Engineer: The target is the NIF system FeS cluster assembly NifU C-terminal domain-containing protein from a Crocinitomicaceae bacterium.

Target sequence: MSEAQIINPENFGKHRALARKIQEALSELRPYLEADSGNISLVEITDDLVVKVQLHGACVDCSMINMTMKGGVESAIKNVAPEVTAIEAINI

Starting antibody Fv, with heavy chain (HC) and light chain (LC) each numbered sequentially: VH: EVQLVQSGAEVKKPGSSVKVSCKASGYFFLILNMHWVRQAPGQGLEWIGEIIPFYDITKYNQKFKDRATLTVDKSTSTAYMELSSLRSEDTAVYYCARPKSFKHRYLLGVWGQGTLVTVSS VL: DIQMTQSPSSVSASVGDRVTITCKASQSISSSLAWYQQKPGKSPKLLIYKANNLMSGVPSRFSDSGSGTDFTLTISSLQPEDFATYFCQQHYSTHATFGGGTKVEIK

Folding the sequences together gives this model.
């Protein structure tokens, strides 16, 4: 089972505990994303507690699907980390 | 295990409203849309609409858009379908259903047990 | 909206028979078709989607074929537990539409 890893320790330094909780929440989502040939990675946690994720295999032109995915990701993260202020998806 | 448990059967008079509940368990309720589908006696399946529960964003079959209202209660992991101005042809079993994945949002992999709504004078 | 037309409305068959059910879409849906099984008094159950993707626990005697507008569900050797009503459903467009159903009865 692959997990999102801390790729840049400076992005997670003081947020390491929070990043671990978020990675566990993202692991619960992964089966639903992999059923669609997608995945998700934790990229950054800002000082303002904005969580940046990368959605792999997202449908760029499918607004309803993207809103569903964003809602699912946000709900899973805030369930374990209510201190998070916002979730941003990065398509890179 | 994933379960969708619906409220019990209802008998309604024409012109009234009905509100059917669907309590979800065994998964993160807010992660996926909830769909509503009905089946008149001896008939096929008819899609009513869907809701994105985290944002309360809804989409309805045009046939029902003026009479159906989909809502959720996030604190109880419960979805609701309300149908107003009931007629005898609204007599049906009403199902809630959840898709199997994000992109295949119309592939309904988990279904509630159904709620019979009977409309008669 | 995309209309889905199923035929036949019912079929009587014996255990071991090959059963074929057809579904026609009012416009091309590519391969975006699913099949559901419903036993009396039960909720529908998703069987197959998008070109022979069988759901977990569905026997290999179930298969589908077709693309565009014309689709077929095949049960290669009917078993007693396959007595049910079968529905097709398009998942191509912005909302689901279902076929009218085909009741498979065991002789």
């Amino acid at each position: 089972m692959s997990e999102a890893q801390i790729i840049n320790p400076e992005n997670f330094g003081k947020h390491r505990a929070l990043a671990r909780k978020i990675q566990e929440a993202l692991s619960e989502l992964r089966p639903y994303l992999e059923a669609d040939s997608g995945n998700i990675s934790l990229v950054e946690i800002t000082d303002d507690l904005v969580v940046k994720v990368q959605l792999h295999g997202a449908c760029v032109d499918c607004s309803m699907i993207n809103m569903t995915m964003k809602g699912g990701v946000e709900s899973a993260i805030k369930n374990v980390a209510p201190e998070v202020t916002a979730i941003e998806a990065i398509n890179i | 295990e994933v379960q969708l448990v619906q409220s019990g059967a209802e008998v309604k008079k024409p012109g009234s409203s009905v509100k059917v509940s669907c309590k979800a368990s065994g998964y993160f309720f807010l992660i996926l849309n909830m769909h509503w589908v009905r089946q008149a006696p001896g008939q096929g399946l008819e899609w009513i609409g869907e809701i994105i529960p985290f944002y309360d964003i809804t989409k309805y079959n045009q046939k029902f858009k003026d009479r159906a209202t989909l809502t959720v209660d996030k604190s109880t992991s419960t979805a609701y379908m309300e149908l107003s101005s009931l007629r005898s042809e609204d007599t049906a079993v009403y199902y809630c259903a959840r898709p199997k994945s994000f992109k295949h949002r119309y592939l309904l992999g988990v279904w509630g047990q159904g709620t019979l709504v009977t409309v008669s004078s | 909206d995309i209309q889905m037309t199923q035929s036949p409305s019912s079929v009587s068959a014996s255990v071991g028979d090959r059963v074929t059910i057809t579904c026609k879409a009012s416009q091309s849906i590519s391969s975006s078709l699913a099949w559901y099984q419903q036993k009396p008094g039960k909720s529908p159950k998703l069987l197959i989607y998008k070109a022979n993707n069988l759901m977990s626990g569905v026997p290999s005697r179930f298969s589908d074929s077709g693309s565009g507008t014309d689709f077929t569900l095949t049960i290669s050797s009917l078993q007693p537990e396959d007595f049910a009503t079968y529905f097709c459903q398009q998942h191509y467009s912005t909302h689901a539409t279902f076929g009218g159903g085909t009741k498979v009865e065991i002789k």

Analyst: All structures here are computed, so every effect on binding is a prediction rather than a measurement.

Engineer: Is HC p.Arg98Met, in CDR-H3, predicted to improve on the starting design?

Analyst: No, it is a predicted step backward, so the starting design remains the baseline. HC Arg98 has no stable contact with the target, yet with methionine the complex cannot be modelled reliably. The arginine may support the loop from its base, though the contacts cannot show that.

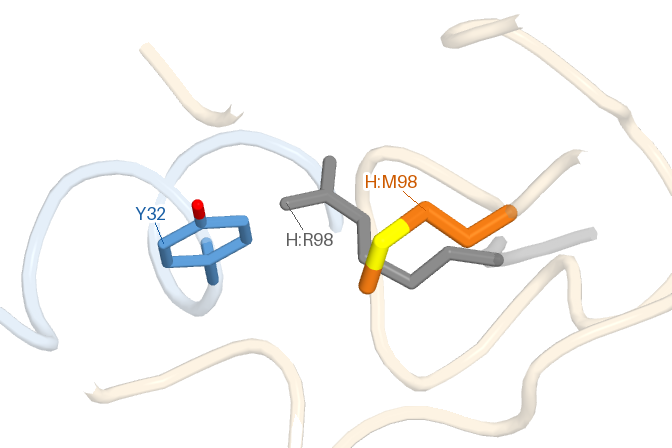
HC p.Arg98Met is shown with the old side chain in gray, the new one in orange and target Tyr32 in blue. In every panel, a dashed line is a polar contact in that particular model; the description keeps to bonds found in a majority of the models.

Engineer: With HC p.Arg98Leu instead, would you expect a stronger or weaker binder?

Analyst: Weaker, by prediction, and the baseline stands. Again, no dependable binding arrangement emerges. Both hydrophobic replacements do poorly, which suggests that arginine's charge or hydrogen bonding matters within the antibody.

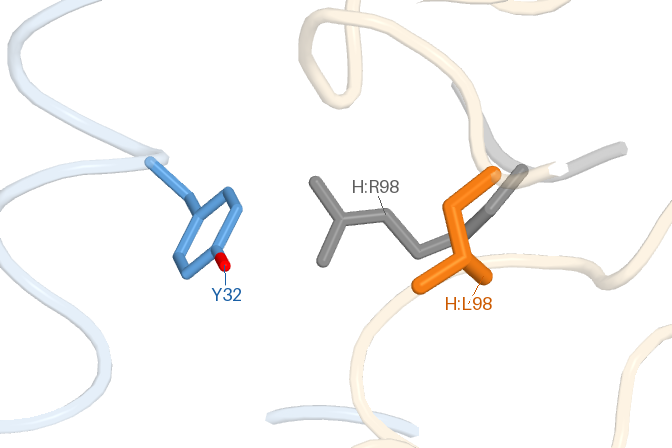
HC p.Arg98Leu is shown with target Tyr32.

Engineer: Does HC p.Phe28His/p.Ser101Val reduce the binder's modelled hold on the target?

Analyst: No, the predicted hold is about the same, and neither substitution is kept. In CDR-H1, HC His28 grazes target Tyr32, where phenylalanine had no lasting contact. In CDR-H3, HC Val101 trades serine's hydrogen bond to target Asp36 for packing against Tyr32. HC Lys59 also reaches target Met64, and HC Phe102 gains a backbone hydrogen bond with target Tyr32. The gains and the loss may cancel.

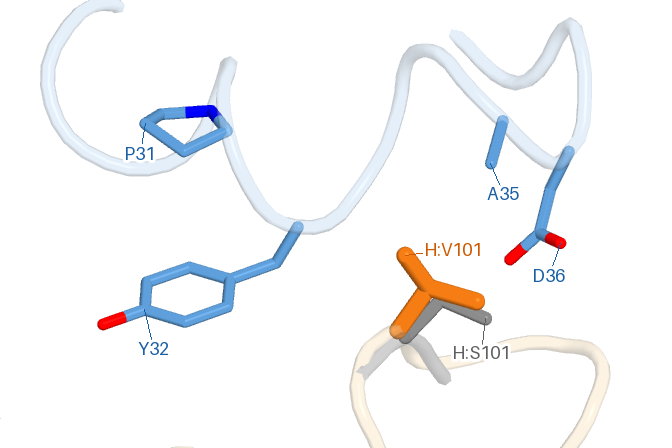
HC p.Ser101Val is shown with target Pro31, Tyr32, Ala35 and Asp36.

Engineer: Is HC p.Ile31Leu, in CDR-H1, expected to make a weaker binder?

Analyst: Not weaker; it is predicted to be stronger, and becomes the baseline. HC Ile31 lies against target Leu29, Tyr32 and Gly72, whereas leucine keeps only Tyr32 in this model. Meanwhile, HC Phe102 exchanges packing on target Tyr32 for Asp36, and HC Lys103 gains a hydrogen bond to that aspartate's backbone. Moving the side chain's branch point may let the neighboring loop settle better, since the local contacts alone do not explain the gain.

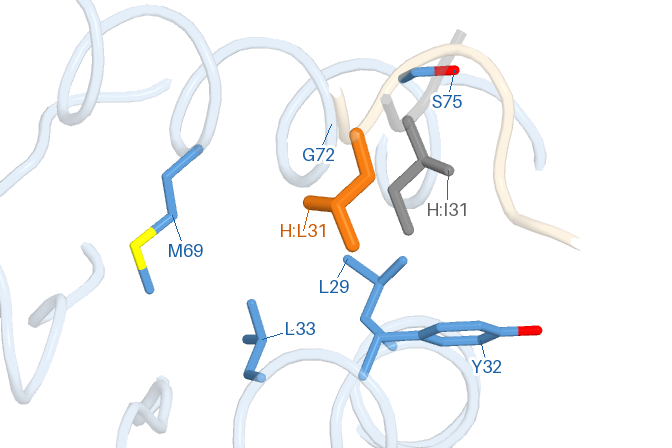
HC p.Ile31Leu is shown with target Leu29, Tyr32, Leu33 and Gly72.

Engineer: Claim: HC p.Leu32Phe and the baseline are predicted to bind about equally. True or false?

Analyst: False; this candidate is predicted to bind better and is carried forward. HC Leu32, in CDR-H1, only brushes target Thr68, while phenylalanine rests against target Tyr32. The larger, flat ring probably gives that tyrosine a packing partner that leucine cannot supply.

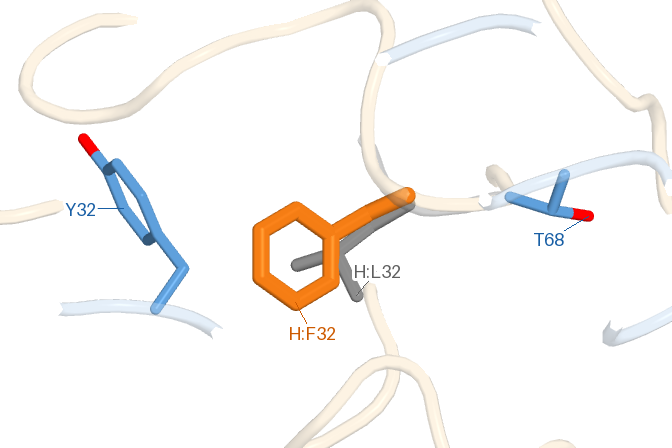
HC p.Leu32Phe is shown with target Tyr32 and Thr68.

Engineer: Is HC p.Phe54Tyr, in CDR-H2, likely to make the binder stickier in the models?

Analyst: No, predicted binding is essentially unchanged, so the baseline keeps phenylalanine. Either ring lies along the target helix at Gly71, Glu74 and Ser75. The added hydroxyl finds no hydrogen bond partner on the target, so it seems merely tolerated.

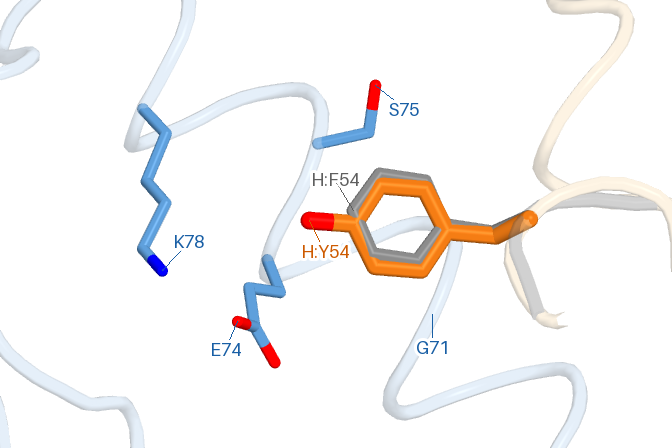
HC p.Phe54Tyr is shown with target Gly71, Glu74, Ser75 and Lys78.

Engineer: Is HC p.Tyr27Leu/p.Leu30Val, in CDR-H1, a predicted improvement on the baseline?

Analyst: No, it is a computed step backward and is dropped. The antibody shifts on the target. HC Tyr27 packed against target Tyr32, but leucine meets target Ala25 and Val80 and makes a backbone hydrogen bond to Glu28. HC Val30 loses leucine's contact with target Ser75 and only skims Gly72. HC Phe28 and Leu31 leave target Tyr32 for other partners, and HC Asn33 loses its hydrogen bond to target Thr68. The new contacts apparently fail to replace the old, though neither substitution can be singled out.

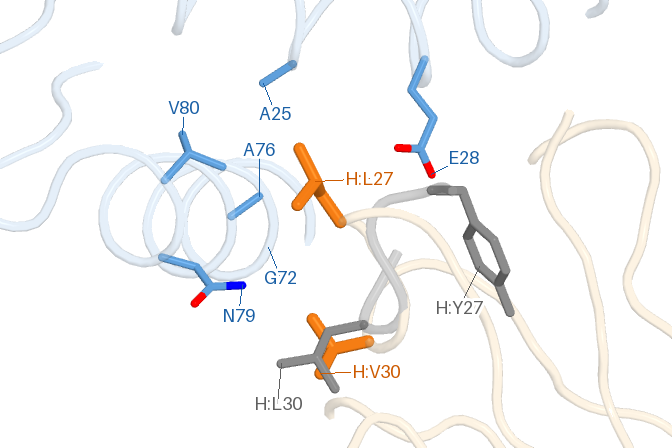
HC p.Tyr27Leu/p.Leu30Val is shown with target Ala25, Glu28, Gly72 and Val80, with the old binder laid onto the new pose.

Engineer: Would you predict a stronger or weaker binder with HC p.Ile57Leu, in CDR-H2?

Analyst: Weaker, as modelled, so isoleucine stays. HC Ile57 lightly touches target Met64 and Met67, and leucine packs more fully against Met67. However, hydrogen bonds disappear between HC Tyr55 and target Glu74, and between HC Lys103 and the backbone of target Asp36. Closer local packing may come at the expense of polar contacts elsewhere.

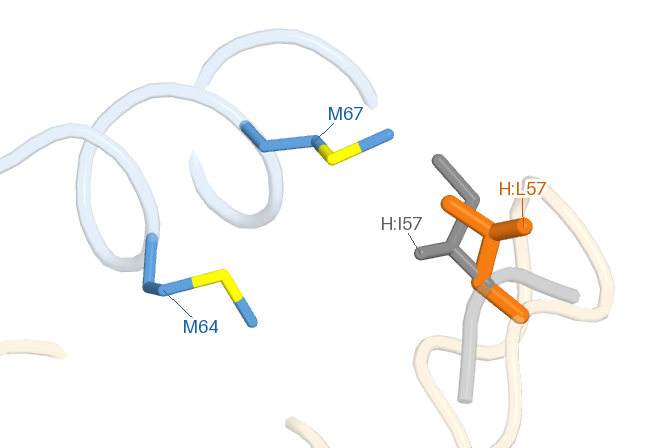
HC p.Ile57Leu is shown with target Met64 and Met67.

Engineer: Does HC p.Tyr55Asn, in the same loop, loosen the predicted hold?

Analyst: Yes, the predicted hold is greatly reduced, and the baseline stands. HC Tyr55 covers target Met67 and Gly71 while hydrogen bonding to Glu74. Asparagine retains only Met67, presumably being too short to span the site. HC Ile57 gains packing on that methionine, but HC Leu30, Asn33 and Phe54 lose packing on target Ser75, Thr68 and Glu74, respectively.

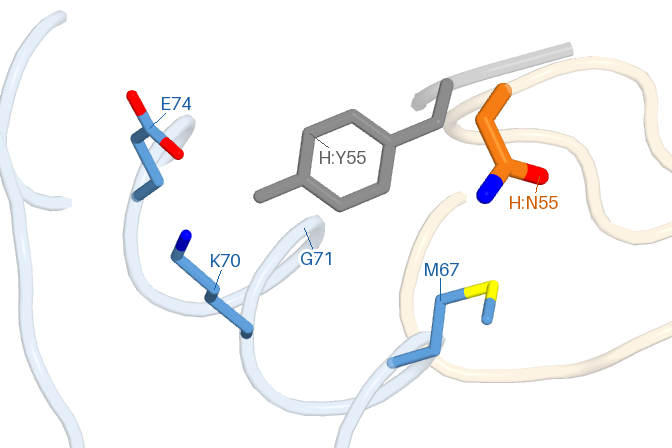
HC p.Tyr55Asn is shown with target Met67, Lys70, Gly71 and Glu74.

Engineer: Claim: HC p.Leu31Tyr matches the baseline in predicted binding. True or false?

Analyst: False; it is predicted to bind far worse, so leucine stays. Tyrosine keeps the baseline leucine's contacts with target Tyr32 and Gly72 and adds Leu33, while HC Tyr55 gains a hydrogen bond to target Lys70. These contacts do not explain the drop. A bulky ring with a polar tip may fit poorly in this largely hydrophobic spot.

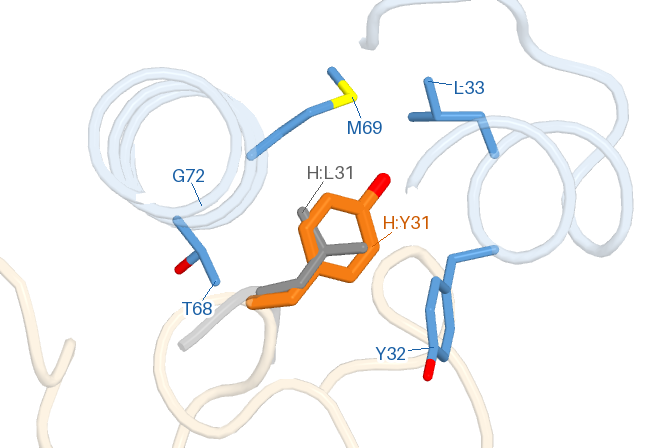
HC p.Leu31Tyr is shown with target Tyr32, Leu33, Thr68, Met69 and Gly72.

Engineer: Is HC p.Tyr27Gly/p.Phe32Leu expected to make the binder stickier?

Analyst: No, it is predicted to be far less sticky and is set aside. Both HC rings packed against target Tyr32, and without them the antibody has no trustworthy placement. Undoing the earlier gain at HC position 32 probably contributes, and glycine may also loosen the loop, but their shares cannot be separated.

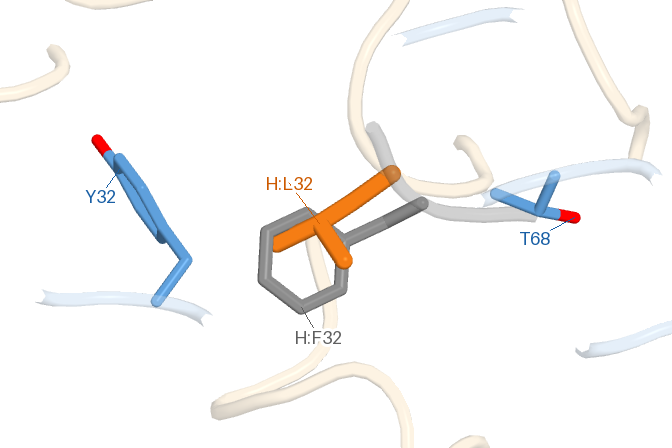
HC p.Phe32Leu is shown with target Tyr32 and Thr68.

Engineer: Is HC p.Phe28Leu/p.Phe102Asp predicted to improve on the baseline?

Analyst: No, it is a large predicted step backward, and neither substitution is kept. In the baseline, HC Phe28 contacts target Leu29 and Tyr32, with a backbone hydrogen bond to the latter, while HC Phe102 contacts target Leu33, Asp36 and Met69. The candidate's structure is too uncertain to assign contacts. Placing a negative charge among hydrophobic residues and beside target Asp36 is plausibly costly, but losing the HC Phe28 ring may matter too.

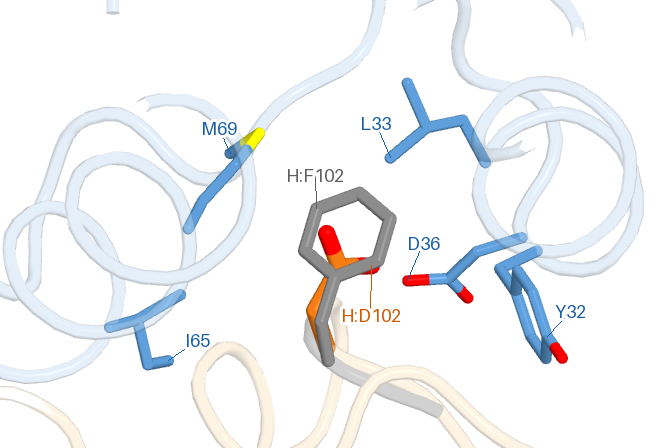
HC p.Phe102Asp is laid onto the earlier design's pose, with target Tyr32, Leu33, Asp36, Ile65 and Met69.

Engineer: With HC p.Leu30Phe, would you expect a stronger or weaker binder?

Analyst: Stronger, according to the prediction, and it becomes the baseline. HC Phe30 preserves leucine's packing against target Ser75 and adds a hydrogen bond between its own backbone and that of target Gly72. The ring cannot make that bond itself, so it may help by seating CDR-H1 against the helix, where glycine allows a close approach.

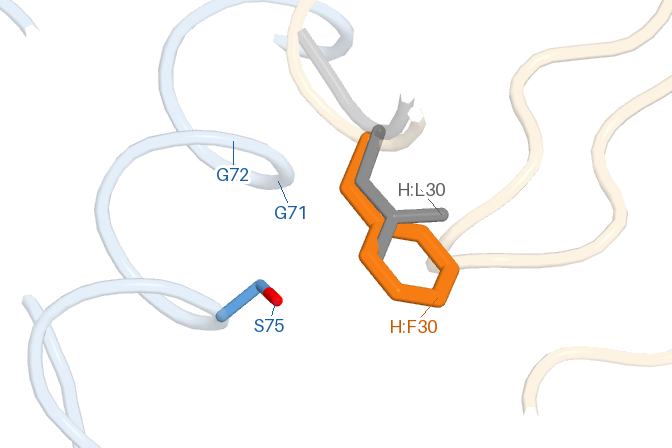
HC p.Leu30Phe is shown with target Gly71, Gly72 and Ser75.

Engineer: Does HC p.Tyr55Asp reduce the modelled hold?

Analyst: Yes, the modelled hold is reduced, so tyrosine stays. Aspartate scarcely reaches target Met67 and gives up tyrosine's packing on Gly71 and hydrogen bond to Glu74. HC Ile57 gains contact with target Met67, but HC Phe30 and Lys103 lose hydrogen bonds to the backbones of target Gly72 and Gly57. As with asparagine, short reach is a likely cause.

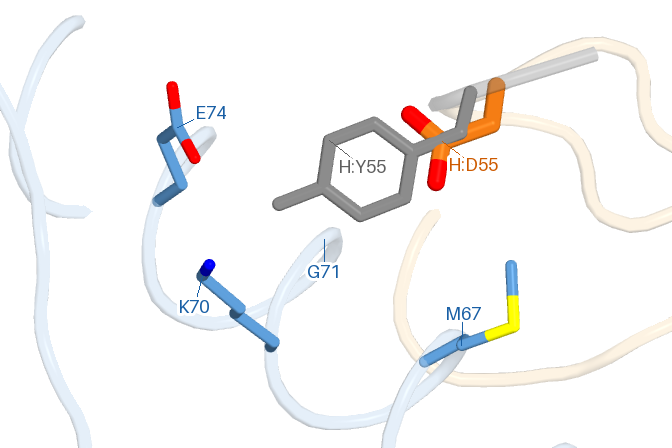
HC p.Tyr55Asp is shown with target Met67, Lys70, Gly71 and Glu74.

Engineer: Is HC p.Phe102Arg/p.Arg105Phe, in CDR-H3, expected to make a weaker binder?

Analyst: Yes, a weaker binder is predicted, and the baseline stands. HC Arg102 keeps phenylalanine's packing on target Leu33, Asp36 and Met69, loses Ile65, and adds hydrogen bonds and a salt bridge to Asp36. HC Phe105 keeps arginine's contacts with target Met64 and Ile65 and adds Thr68. Despite further gains at HC Leu31 and Tyr55, HC Asn33 and Lys103 lose hydrogen bonds to target Thr68 and Gly57. Burying a charge may cost more than the salt bridge returns, though either substitution could be responsible.

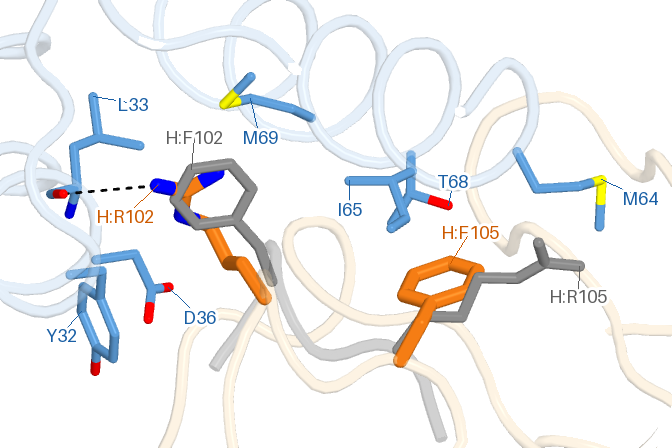
HC p.Phe102Arg/p.Arg105Phe is shown with target Leu33, Asp36, Met64, Ile65, Thr68 and Met69.

Engineer: Claim: HC p.Phe54Tyr, now alongside HC Phe30, is predicted to bind about as well as the baseline. True or false?

Analyst: True, the two are predicted to be about equal, and the candidate is not adopted. Tyrosine again occupies phenylalanine's place against target Gly71, Glu74 and Ser75, suggesting that the shared ring does the work.

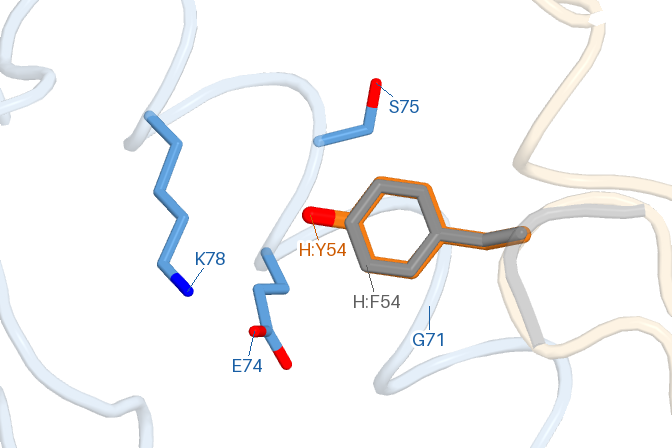
HC p.Phe54Tyr is shown with target Gly71, Glu74, Ser75 and Lys78.

Engineer: Is HC p.Phe54Tyr/p.Phe102Ile likely to be stickier in the models?

Analyst: Yes, it is predicted to be stickier, and both substitutions enter the baseline. HC Tyr54 keeps the same helix contacts. HC Ile102 retains target Met69, gives up phenylalanine's packing on Leu33, Asp36 and Ile65, and gains packing on Tyr32 and a backbone hydrogen bond to Asp36. Since HC p.Phe54Tyr alone is neutral on the same baseline, isoleucine probably drives the gain, although the two could cooperate. Its compact shape may position the loop backbone better.

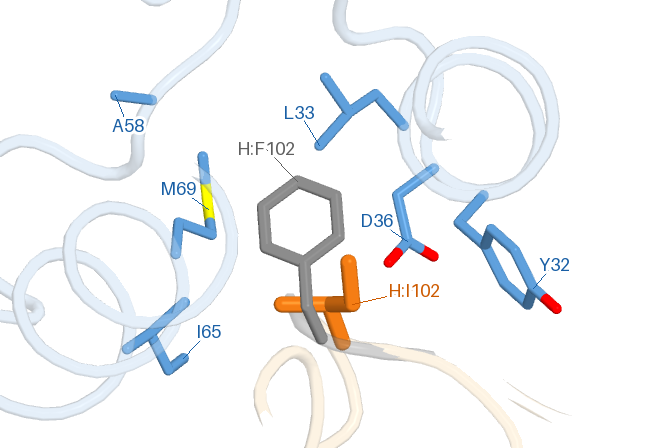
HC p.Phe102Ile is shown with target Tyr32, Leu33, Asp36, Ile65 and Met69.

Engineer: Is HC p.Gly26Asp/p.Ile57Val a predicted improvement?

Analyst: No, it is computed to be roughly equal, so the baseline is unchanged. HC position 26, in CDR-H1, only grazes target Tyr32 with either residue, and HC Val57 meets target Met67 as isoleucine does. Neither seems to alter the interface much.

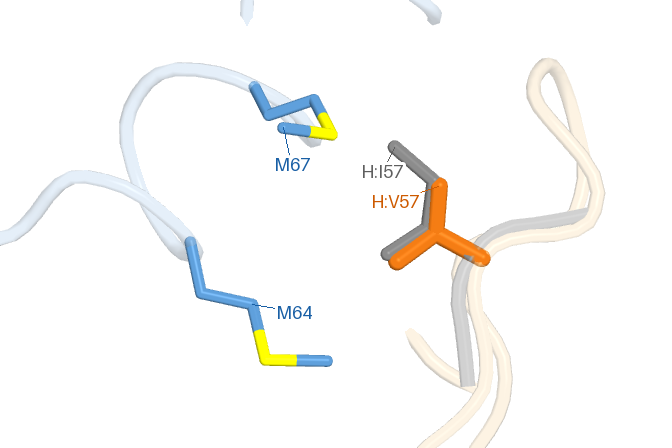
HC p.Ile57Val is shown with target Met64 and Met67.

Engineer: Which design comes out best overall?

Analyst: The one carrying HC p.Leu30Phe/p.Ile31Leu/p.Leu32Phe/p.Phe54Tyr/p.Phe102Ile, with LC unchanged. It is predicted to bind far better than the starting design, and its interface is modelled with confidence.

Final sequence: VH: EVQLVQSGAEVKKPGSSVKVSCKASGYFFFLFNMHWVRQAPGQGLEWIGEIIPYYDITKYNQKFKDRATLTVDKSTSTAYMELSSLRSEDTAVYYCARPKSIKHRYLLGVWGQGTLVTVSS VL: DIQMTQSPSSVSASVGDRVTITCKASQSISSSLAWYQQKPGKSPKLLIYKANNLMSGVPSRFSDSGSGTDFTLTISSLQPEDFATYFCQQHYSTHATFGGGTKVEIK

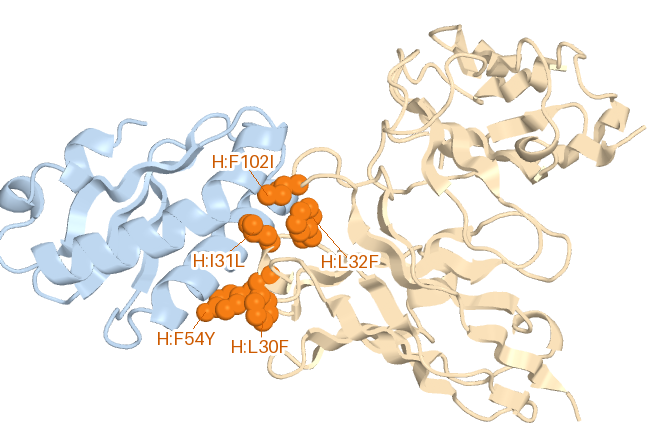
The whole final complex is shown with the target in pale blue, the binder in pale orange and the side chains that differ from the start as orange spheres.

Engineer: What does this target want from a binder?

Analyst: The predictions favor hydrophobic packing by the HC loops across its helices, supported by hydrogen bonds. In CDR-H1, they favor aromatic HC Tyr27, Phe28 and Phe32 with aliphatic Leu31 around target Tyr32. Nearby, HC Phe30 sits at target Gly72 and Ser75, and HC Asn33 hydrogen bonds to target Thr68.

In CDR-H2, they accept phenylalanine or tyrosine at HC position 54 and favor tyrosine at 55, which reaches from target Met67 to Glu74. HC Ile52 covers target Met64, Met67 and Thr68. In CDR-H3, they favor compact, hydrophobic HC Ile102 against target Tyr32 and Met69, with HC Ser101 and the adjoining backbone bonding to target Asp36, and HC Arg105 lying on target Met64 and Ile65.

They disfavor hydrophobic replacements for HC Arg98, short polar residues at HC position 55, tyrosine at 31 and leucine at 57. Paired substitutions that remove HC Tyr27 or put a charge at HC position 102 also fare poorly. An added contact does not ensure better predicted binding, especially when hydrogen bonds elsewhere are lost.